# Side-chain changes in a minibinder designed against SufC

The target was the probable ATP-dependent transporter SufC, with the sequence: MLSIKDLHVSVEDKAILRGLSLDVHPGEVHAIMGPNGSGKSTLSATLAGREDYEVTGGTVEFKGKDLLALSPEDRAGEGIFMAFQYPVEIPGVSNQFFLQTALNAVRSYRGQETLDRFDFQDLMEEKIALLKMPEDLLTRSVNVGFSGGEKKRNDILQMAVLEPELCILDESDSGLDIDALKVVADGVNSLRDGKRSFIIVTHYQRILDYIKPDYVHVLYQGRIVKSGDFTLVKQLEEQGYGWLTEQQ

The starting design was a 90-residue minibinder: DEDEDEDEDEDEERAEKVGKFMKKLSKHGNWEIILALLFFKALVKKIIETGEFLDELDEFLDEFEDDDEDDPQKLIARAFKLEEKIEESR

In silico complex, binder last:
Amino acid sequence: MLSIKDLHVSVEDKAILRGLSLDVHPGEVHAIMGPNGSGKSTLSATLAGREDYEVTGGTVEFKGKDLLALSPEDRAGEGIFMAFQYPVEIPGVSNQFFLQTALNAVRSYRGQETLDRFDFQDLMEEKIALLKMPEDLLTRSVNVGFSGGEKKRNDILQMAVLEPELCILDESDSGLDIDALKVVADGVNSLRDGKRSFIIVTHYQRILDYIKPDYVHVLYQGRIVKSGDFTLVKQLEEQGYGWLTEQQ
Amino acid sequence: DEDEDEDEDEDEERAEKVGKFMKKLSKHGNWEIILALLFFKALVKKIIETGEFLDELDEFLDEFEDDDEDDPQKLIARAFKLEEKIEESR
Repeated sequence: MLSIKDLHVSVEDKAILRGLSLDVHPGEVHAIMGPNGSGKSTLSATLAGREDYEVTGGTVEFKGKDLLALSPEDRAGEGIFMAFQYPVEIPGVSNQFFLQTALNAVRSYRGQETLDRFDFQDLMEEKIALLKMPEDLLTRSVNVGFSGGEKKRNDILQMAVLEPELCILDESDSGLDIDALKVVADGVNSLRDGKRSFIIVTHYQRILDYIKPDYVHVLYQGRIVKSGDFTLVKQLEEQGYGWLTEQQ
Repeated sequence: DEDEDEDEDEDEERAEKVGKFMKKLSKHGNWEIILALLFFKALVKKIIETGEFLDELDEFLDEFEDDDEDDPQKLIARAFKLEEKIEESR
């Protein structure tokens, strides 16, 4: 699904990713962990296609296509969903109208038939019931007046509605309360279907207790220096990242 | 064939205005803005391919050029208002 080979990325002329390689197969859940400054958010921003992130080497393929040649919006059309830390408010645009319009843009990109109002409403009701979302999220303007927990619920609703193939969740600044953390974890687990893949960027081991990733990767100084299963999370809880500097 | 020449000039001018709008939005890499870019790109493509609602698109582009709005929240809201206007006409 996603193949990253020897990726080099600079931000403001400073090398941040320095040869990162990662393979994600369909249905896999990957966690990216590491100390501050290791390049976790640079990875997510680069996959999003942010202009400030200059790729200086390596390749990124998504479903056999050169991802780096695609605009950010075309990456979304290809089936990539990204949850960023700072959602945008859109006054005067109802959440329901935004989501219907966004889904139909994705479906049009893929050559699929668009959904009319009634078919979309049926889809929305299914997703709200699945995720146990407040019904009033639909009629409110996108993110306007939302609490932090409501914004996080709306991110999960967007992820469910848009039916992405790869979900990139950047939780690296999660000062989330326990309720918001469970909303994210429950959303991921509800959408985990053996076909949809996830990359979760996080500092905090606690979210991974709820999600149980298939693979855990330690990012250090712009490279993945260790990969393993969930037992690596326990090692990081006990030892921190100090062992990385002793090996370098 | 002045009518053909005027049509080519209008098509080129329209494409330039669309490009300016898209570029102004793309400066902001938030997820909702990315989705709006995808939506607007698809909308413009359909309007041009069908020839339907060109006047509505041109009115939208003229309003954007006249006030030179930079606020991404307002730009996104305008794009969705255009879609709403088109849906009400069907």

The site on SufC combined a largely nonpolar surface, including Phe81, Met82, Phe97, Phe98 and Leu162, with a loop bearing Tyr86, Val88 and Ile90 and an acidic edge at Glu73 and Asp74. The binder met it mainly through its second and fourth helices. All structures and binding outcomes described here were computed, and no affinity was measured.

## 1. Glu83→Asp

Carrying Glu83→Asp, the binder was predicted to bind less well than the starting design, which remained the running best. Glu83, in the binder's fourth helix, had rested against target Phe97, whereas aspartate scarcely reached the ring. The mutation kept the charge but removed a methylene group, suggesting that side-chain length mattered here.

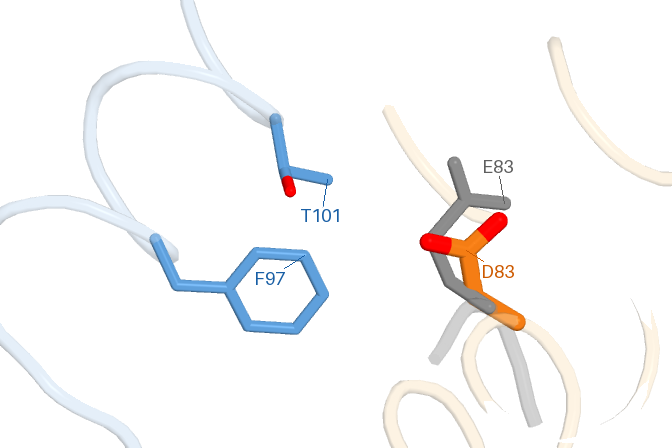
Glu83→Asp near target Phe97 and Thr101, with the old side chain in gray, the new in orange and target residues in blue. The close-ups each come from a single predicted structure, whose polar contacts are dashed; the text goes by what most predictions agree on, which may be fewer bonds.

## 2. Asn30→His

Where Asn30→His was made, predicted affinity was essentially preserved, and the running best was unchanged. Asn30, in the loop before the binder's second helix, had hydrogen-bonded to the backbone of target Tyr86 and touched Val88. Histidine kept only the Val88 contact, while binder Trp31 gained a hydrogen bond to target Gln158. The new bond may have offset the lost one.

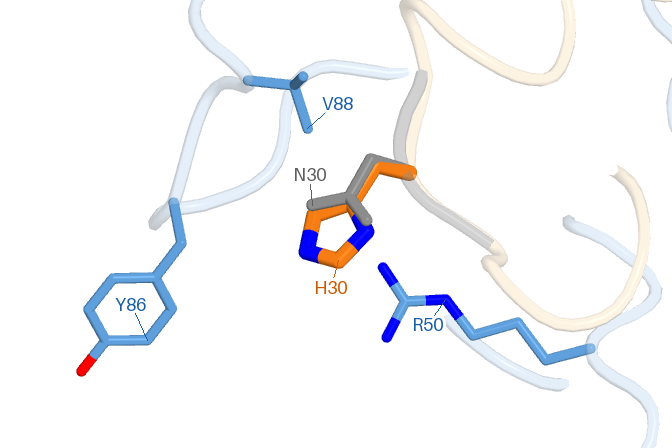
Asn30→His beside target Arg50, Tyr86 and Val88.

## 3. Glu83→Gln

Benchmarked against the running best, the Glu83→Gln variant ranked about equally for predicted binding and was not adopted. Glutamine lay against target Phe97 as glutamate had, although binder Glu32 lost contact with target Pro87. Together with the aspartate result, this implied that position 83 needed reach more than negative charge.

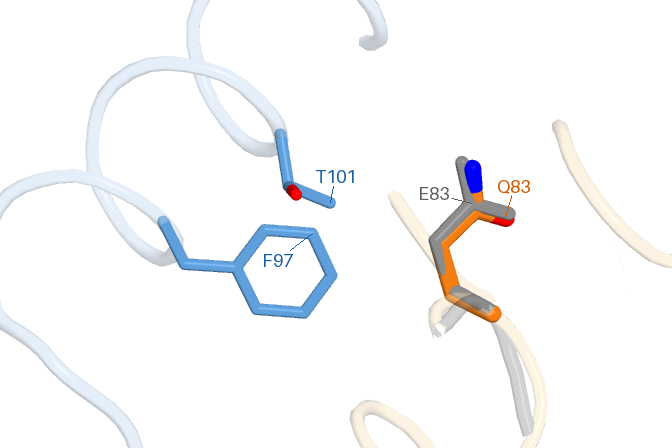
Glu83→Gln alongside target Phe97 and Thr101.

## 4. Asn30→Met and Leu35→Asn

When the binder took on Asn30→Met and Leu35→Asn, its predicted engagement with the target was severely impaired, and the pair was discarded. Leu35, in the second helix, had sat among target Phe98, Ala102 and Leu162; asparagine touched only Ala102. Met30 lay against target Tyr86 and Val88 without the hydrogen bond to Tyr86. Binder Glu32 also lost its contact with target Pro87 and its bond to the Val88 backbone.

Placing a polar amide among nonpolar side chains was the likelier cause, since histidine at position 30 had given up the same Tyr86 bond without evident cost. Neither mutation, however, was tested alone.

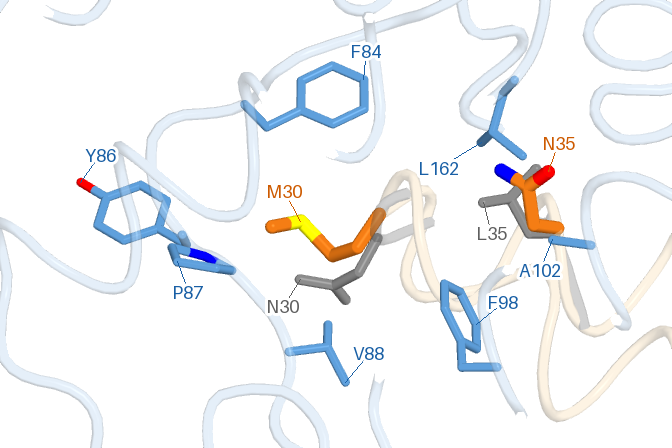
Leu35→Asn and Asn30→Met with target Tyr86, Val88, Phe98, Ala102 and Leu162.

## 5. Trp31→Leu

For Trp31→Leu, the predicted verdict was neutral, leaving the running best in place. At the start of the binder's second helix, Trp31 had covered target Ala76, Phe81, Met82 and Phe84, of which leucine retained only Phe81. Binder Glu32 gained a salt bridge to target Lys151 while losing its Pro87 contact and its bond to the Val88 backbone. A smaller hydrophobic residue apparently sufficed, though the salt bridge may have compensated in part.

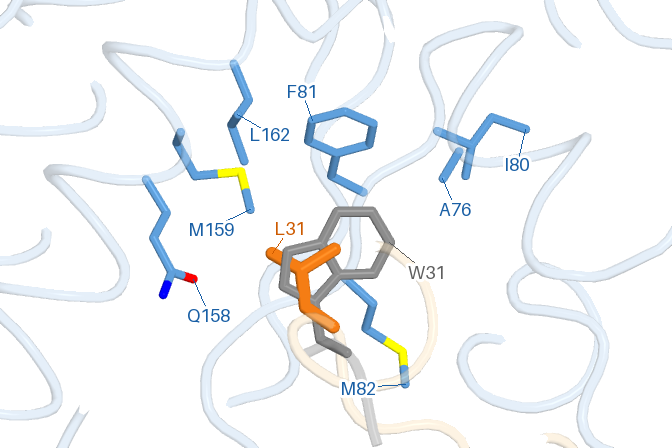
Trp31→Leu among target residues including Ala76, Phe81 and Met82.

## 6. Ala42→Met

With Ala42→Met, the binder was improved in predicted binding and became the new running best. Ala42, further along the second helix, had made no consistent contact with SufC. Methionine reached Ala105, Ser108 and Tyr109 on a target helix. Binder Leu38 also picked up target Gly77, while Trp31 lost target Phe84. The long, flexible, nonpolar side chain probably helped by covering surface beyond the reach of alanine.

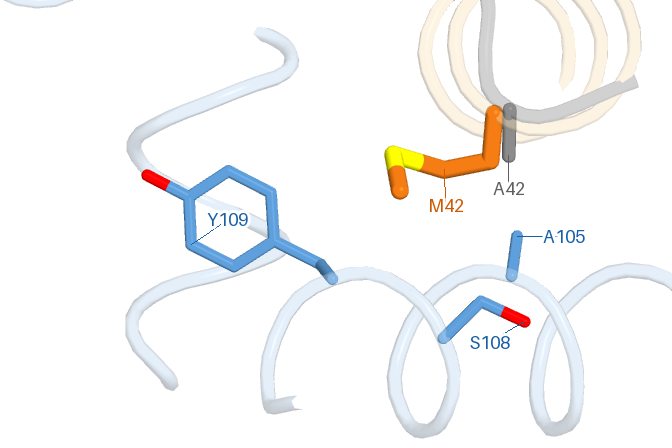
Ala42→Met next to target Ala105, Ser108 and Tyr109.

## 7. Trp31→Met and Ile76→Met

Where Trp31→Met and Ile76→Met were added to the Met42 design, modelled affinity held roughly steady, and neither was carried forward. Met31 kept target Phe81 and Met82, lost Ala76, and formed a hydrogen bond from its backbone to Gln85. In the binder's fourth helix, Met76 preserved the contact with target Ile90 and added Val88. Meanwhile, binder Glu32 lost its hold on target Val88, and Ile34 parted from target Glu73. These gains and losses may have cancelled.

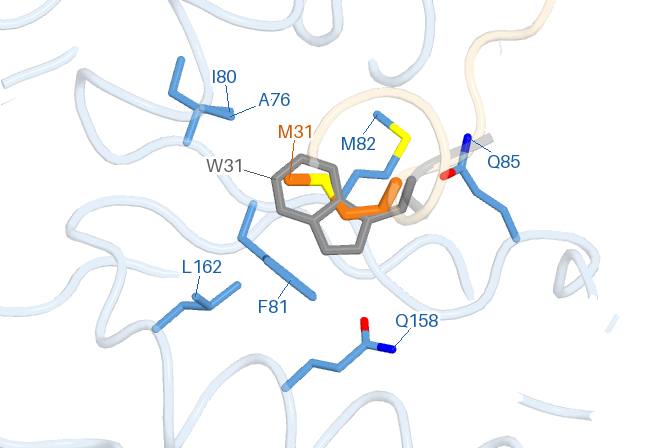
Trp31→Met, one of the two mutations, near target Ala76, Phe81, Met82 and Gln85.

## 8. Ile34→Leu and Ile76→Leu

Set against the running best, the variant with Ile34→Leu and Ile76→Leu ranked lower for predicted binding and was dropped. Ile34, in the second helix, had touched target Pro72 and Glu73, but leucine touched only Pro72. Leu76 still met target Ile90, whereas binder Leu38 lost target Ala76 and Gly77. The losses clustered around position 34, hinting that the branching of isoleucine fitted better there, although the two mutations were not separated.

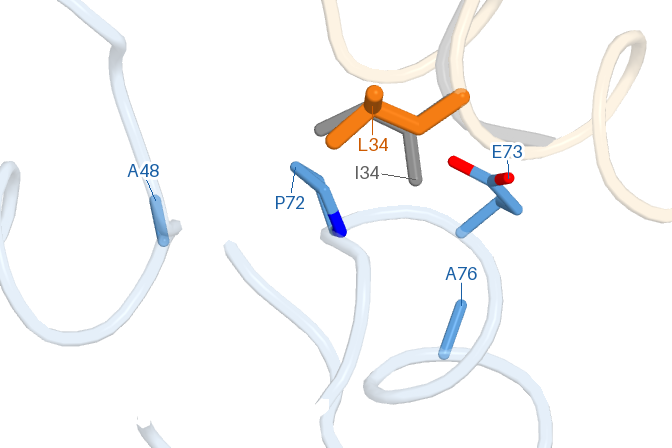
Ile34→Leu, one of the two mutations, beside target Ala48, Pro72, Glu73 and Ala76.

## 9. Glu32→Thr and Phe39→Ala

Once the binder took on Glu32→Thr and Phe39→Ala, both in the second helix, its predicted engagement was enhanced, and this variant became the running best. Glu32 had contacted target Pro87, Val88 and Phe98 and hydrogen-bonded to Asn143 and the Val88 backbone, but its charge lay close to that of target Asp155. Threonine gave up those bonds and settled against Val88, Ile90 and Phe98. Phe39 had leaned on target Thr101, whereas alanine only grazed Thr101 and Ala105.

The preceding binder loop also engaged: Lys27 met target Glu51 and formed a hydrogen bond between the two backbones, and the Gly29 backbone bonded to target Gln85. Binder Leu35 lost target Ala102, and Leu38 lost Gly77. Relief of charge repulsion was a plausible explanation, as was a better fit without the phenyl ring, but neither mutation could be credited alone.

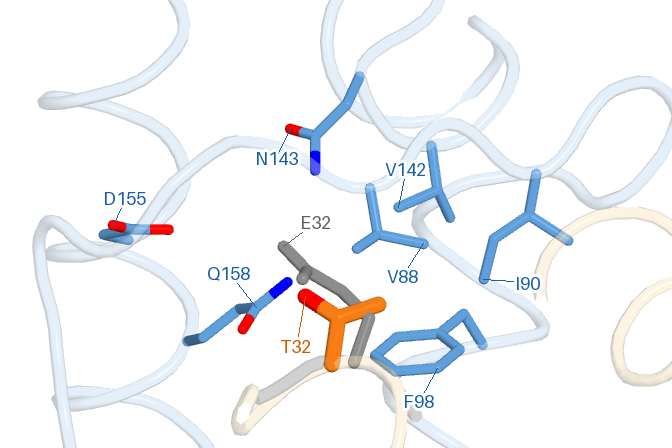
Glu32→Thr, one of the two mutations, with target Val88, Ile90, Phe98, Asn143 and Asp155.

## 10. Trp31→Met

Trp31→Met, now made alone, drew a neutral verdict on predicted binding, so tryptophan stayed. In the new running best, Trp31 spanned target Ala48, Arg75, Ala76, Ile80, Phe81 and Met82 and hydrogen-bonded to the Ile80 backbone. Methionine retained only Phe81, Met82 and the bond from its own backbone to Gln85, while binder Leu35 regained target Ala102. Every residue tried at position 31 touched Phe81, which may have mattered more than the wider reach of the indole.

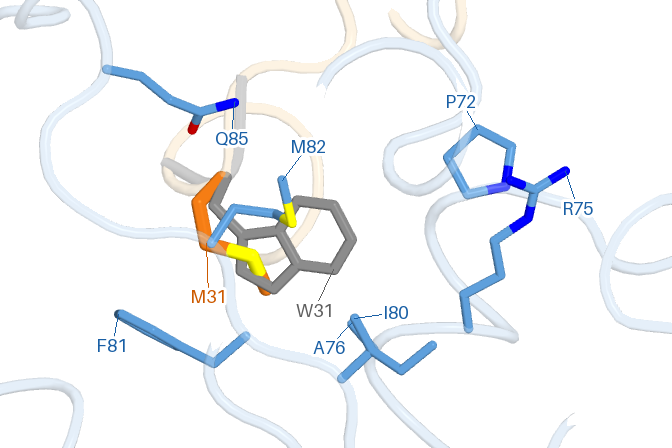
Trp31→Met among target Arg75, Ala76, Ile80, Phe81, Met82 and Gln85.

## 11. Pro72→Val

Carrying Pro72→Val in its fourth helix, the binder was about unchanged in predicted binding relative to the running best, and the mutation was not kept. Neither proline nor valine made lasting contact with SufC, consistent with a position outside the interface.

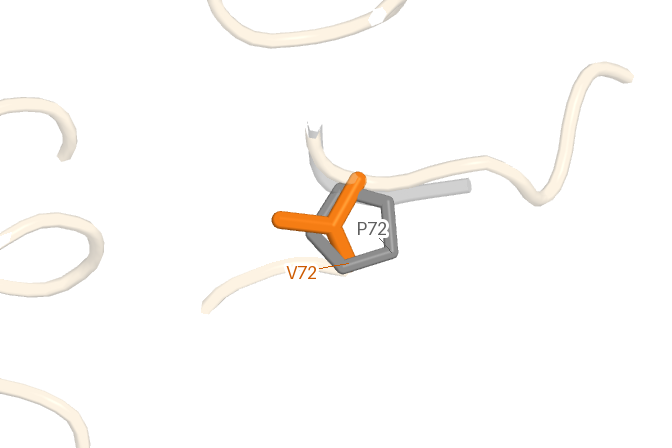
Pro72→Val in the binder, with no target residue close enough to be drawn.

## 12. Gln73→Phe

Where Gln73→Phe was introduced, predicted affinity slipped, and the running best stood. Gln73, in the binder's fourth helix, had lain against target Glu89 and hydrogen-bonded to its backbone. Phenylalanine, unable to make that bond, contacted Val88 instead. Binder Lys27 lost its backbone bond to target Glu51, and Met22 replaced Leu37 against target Glu73. The ring may have suited this polar spot poorly and shifted the binder more widely.

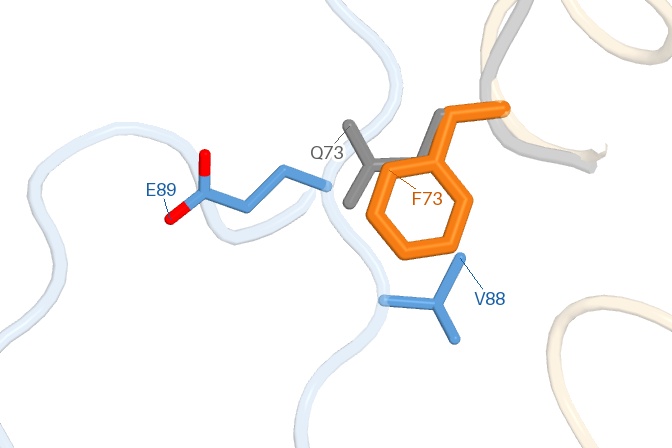
Gln73→Phe near target Val88 and Glu89.

## 13. Glu83→Gln

Compared with the current running best, the Glu83→Gln variant again ranked about equally for predicted binding and was set aside. Glutamate now contacted both Phe97 and Thr101 of the target, and glutamine preserved both contacts. This supported the inference that length counted for more than charge.

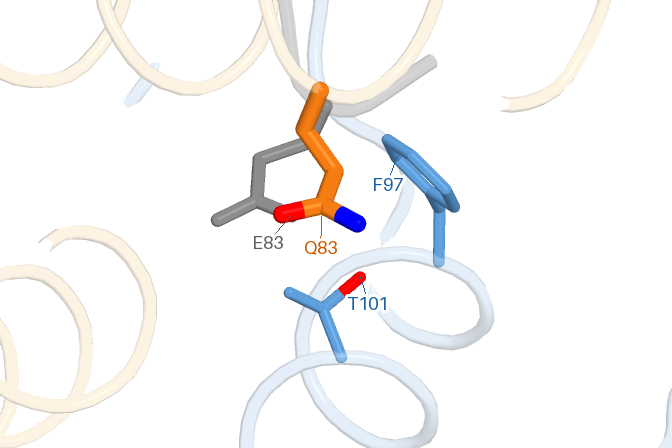
Glu83→Gln with target Phe97 and Thr101.

## 14. Thr32→Met and Ala36→Phe

When the binder took on Thr32→Met and Ala36→Phe, its engagement was expected to weaken, and both were rejected. Met32 kept target Val88 and Phe98 but exchanged Ile90 for Val142. One helical turn away, Ala36 had brushed target Phe98, whereas phenylalanine found no stable partner. Binder Leu35 lost Phe98, the bond between binder Lys27 and target Glu51 disappeared, and Met22 again replaced Leu37 at target Glu73. The added bulk may have unseated the second helix, though the share of each mutation was unresolved.

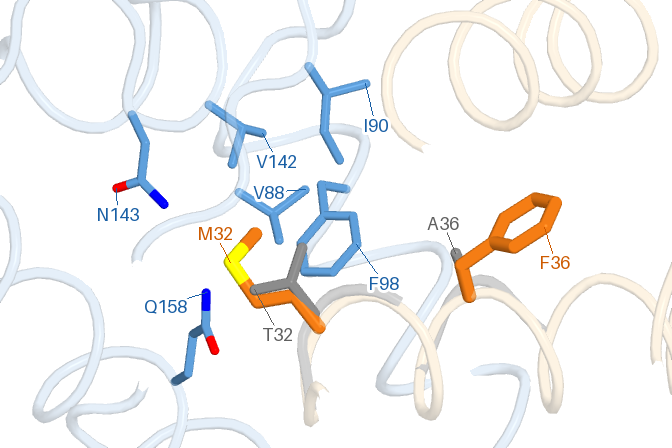
Thr32→Met and Ala36→Phe with target Val88, Ile90, Phe98 and Val142.

## 15. Ala77→Lys

The computed verdict on Ala77→Lys was neutral, and the running best was retained. Ala77, in the fourth helix, had only glancing contact with target Ile90, Pro91 and Val93, and lysine likewise skimmed Ile90 and Pro91. Binder Ser26 gained target Pro72, while binder Gln73 lost its bond to the target Glu89 backbone. That bond therefore seemed insufficient on its own to explain the Gln73→Phe result.

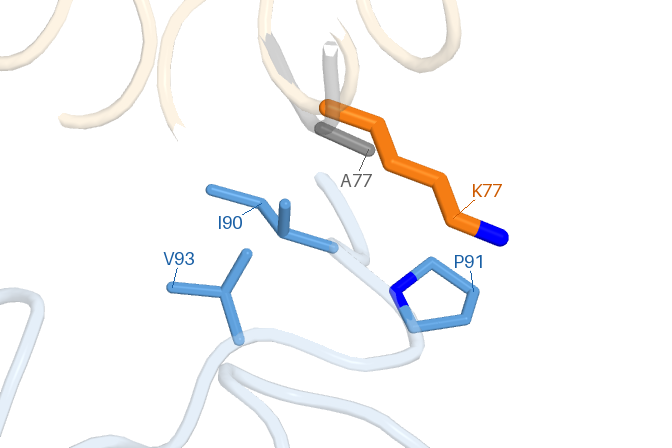
Ala77→Lys beside target Ile90, Pro91 and Val93.

## The best design and what SufC favored

The best design was variant 9, which carried Glu32→Thr, Phe39→Ala and Ala42→Met. It had a confidently modelled interface and was predicted to bind better than the starting design.

Its sequence was: DEDEDEDEDEDEERAEKVGKFMKKLSKHGNWTIILALLAFKMLVKKIIETGEFLDELDEFLDEFEDDDEDDPQKLIARAFKLEEKIEESR

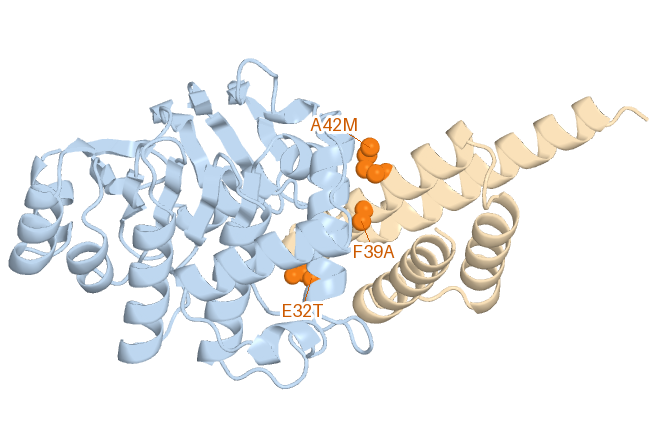
The final complex, with the target in pale blue, the binder in pale orange and side chains that differ from the start as orange spheres.

The predictions favored a largely nonpolar face on the binder's second helix: leucine at 35 against target Phe98 and Leu162, methionine at 42 reaching Tyr109, and probably isoleucine at 34. Position 31 accepted tryptophan, leucine or methionine against target Phe81. A small, uncharged threonine at 32 was favored together with alanine at 39. On the fourth helix, position 73 did better with glutamine than phenylalanine, and 83 needed the length of glutamate or glutamine to reach target Phe97. Binder Leu38 and Phe80 supplied broad packing, and Lys41 formed salt bridges with target Glu73 and Asp74, but none of these was varied.

The predictions argued against shortening residue 83 or placing an aromatic ring at 73. Paired mutations also cautioned, less conclusively, against a polar residue at 35, added bulk at 32 and 36, and an acidic side chain near target Asp155.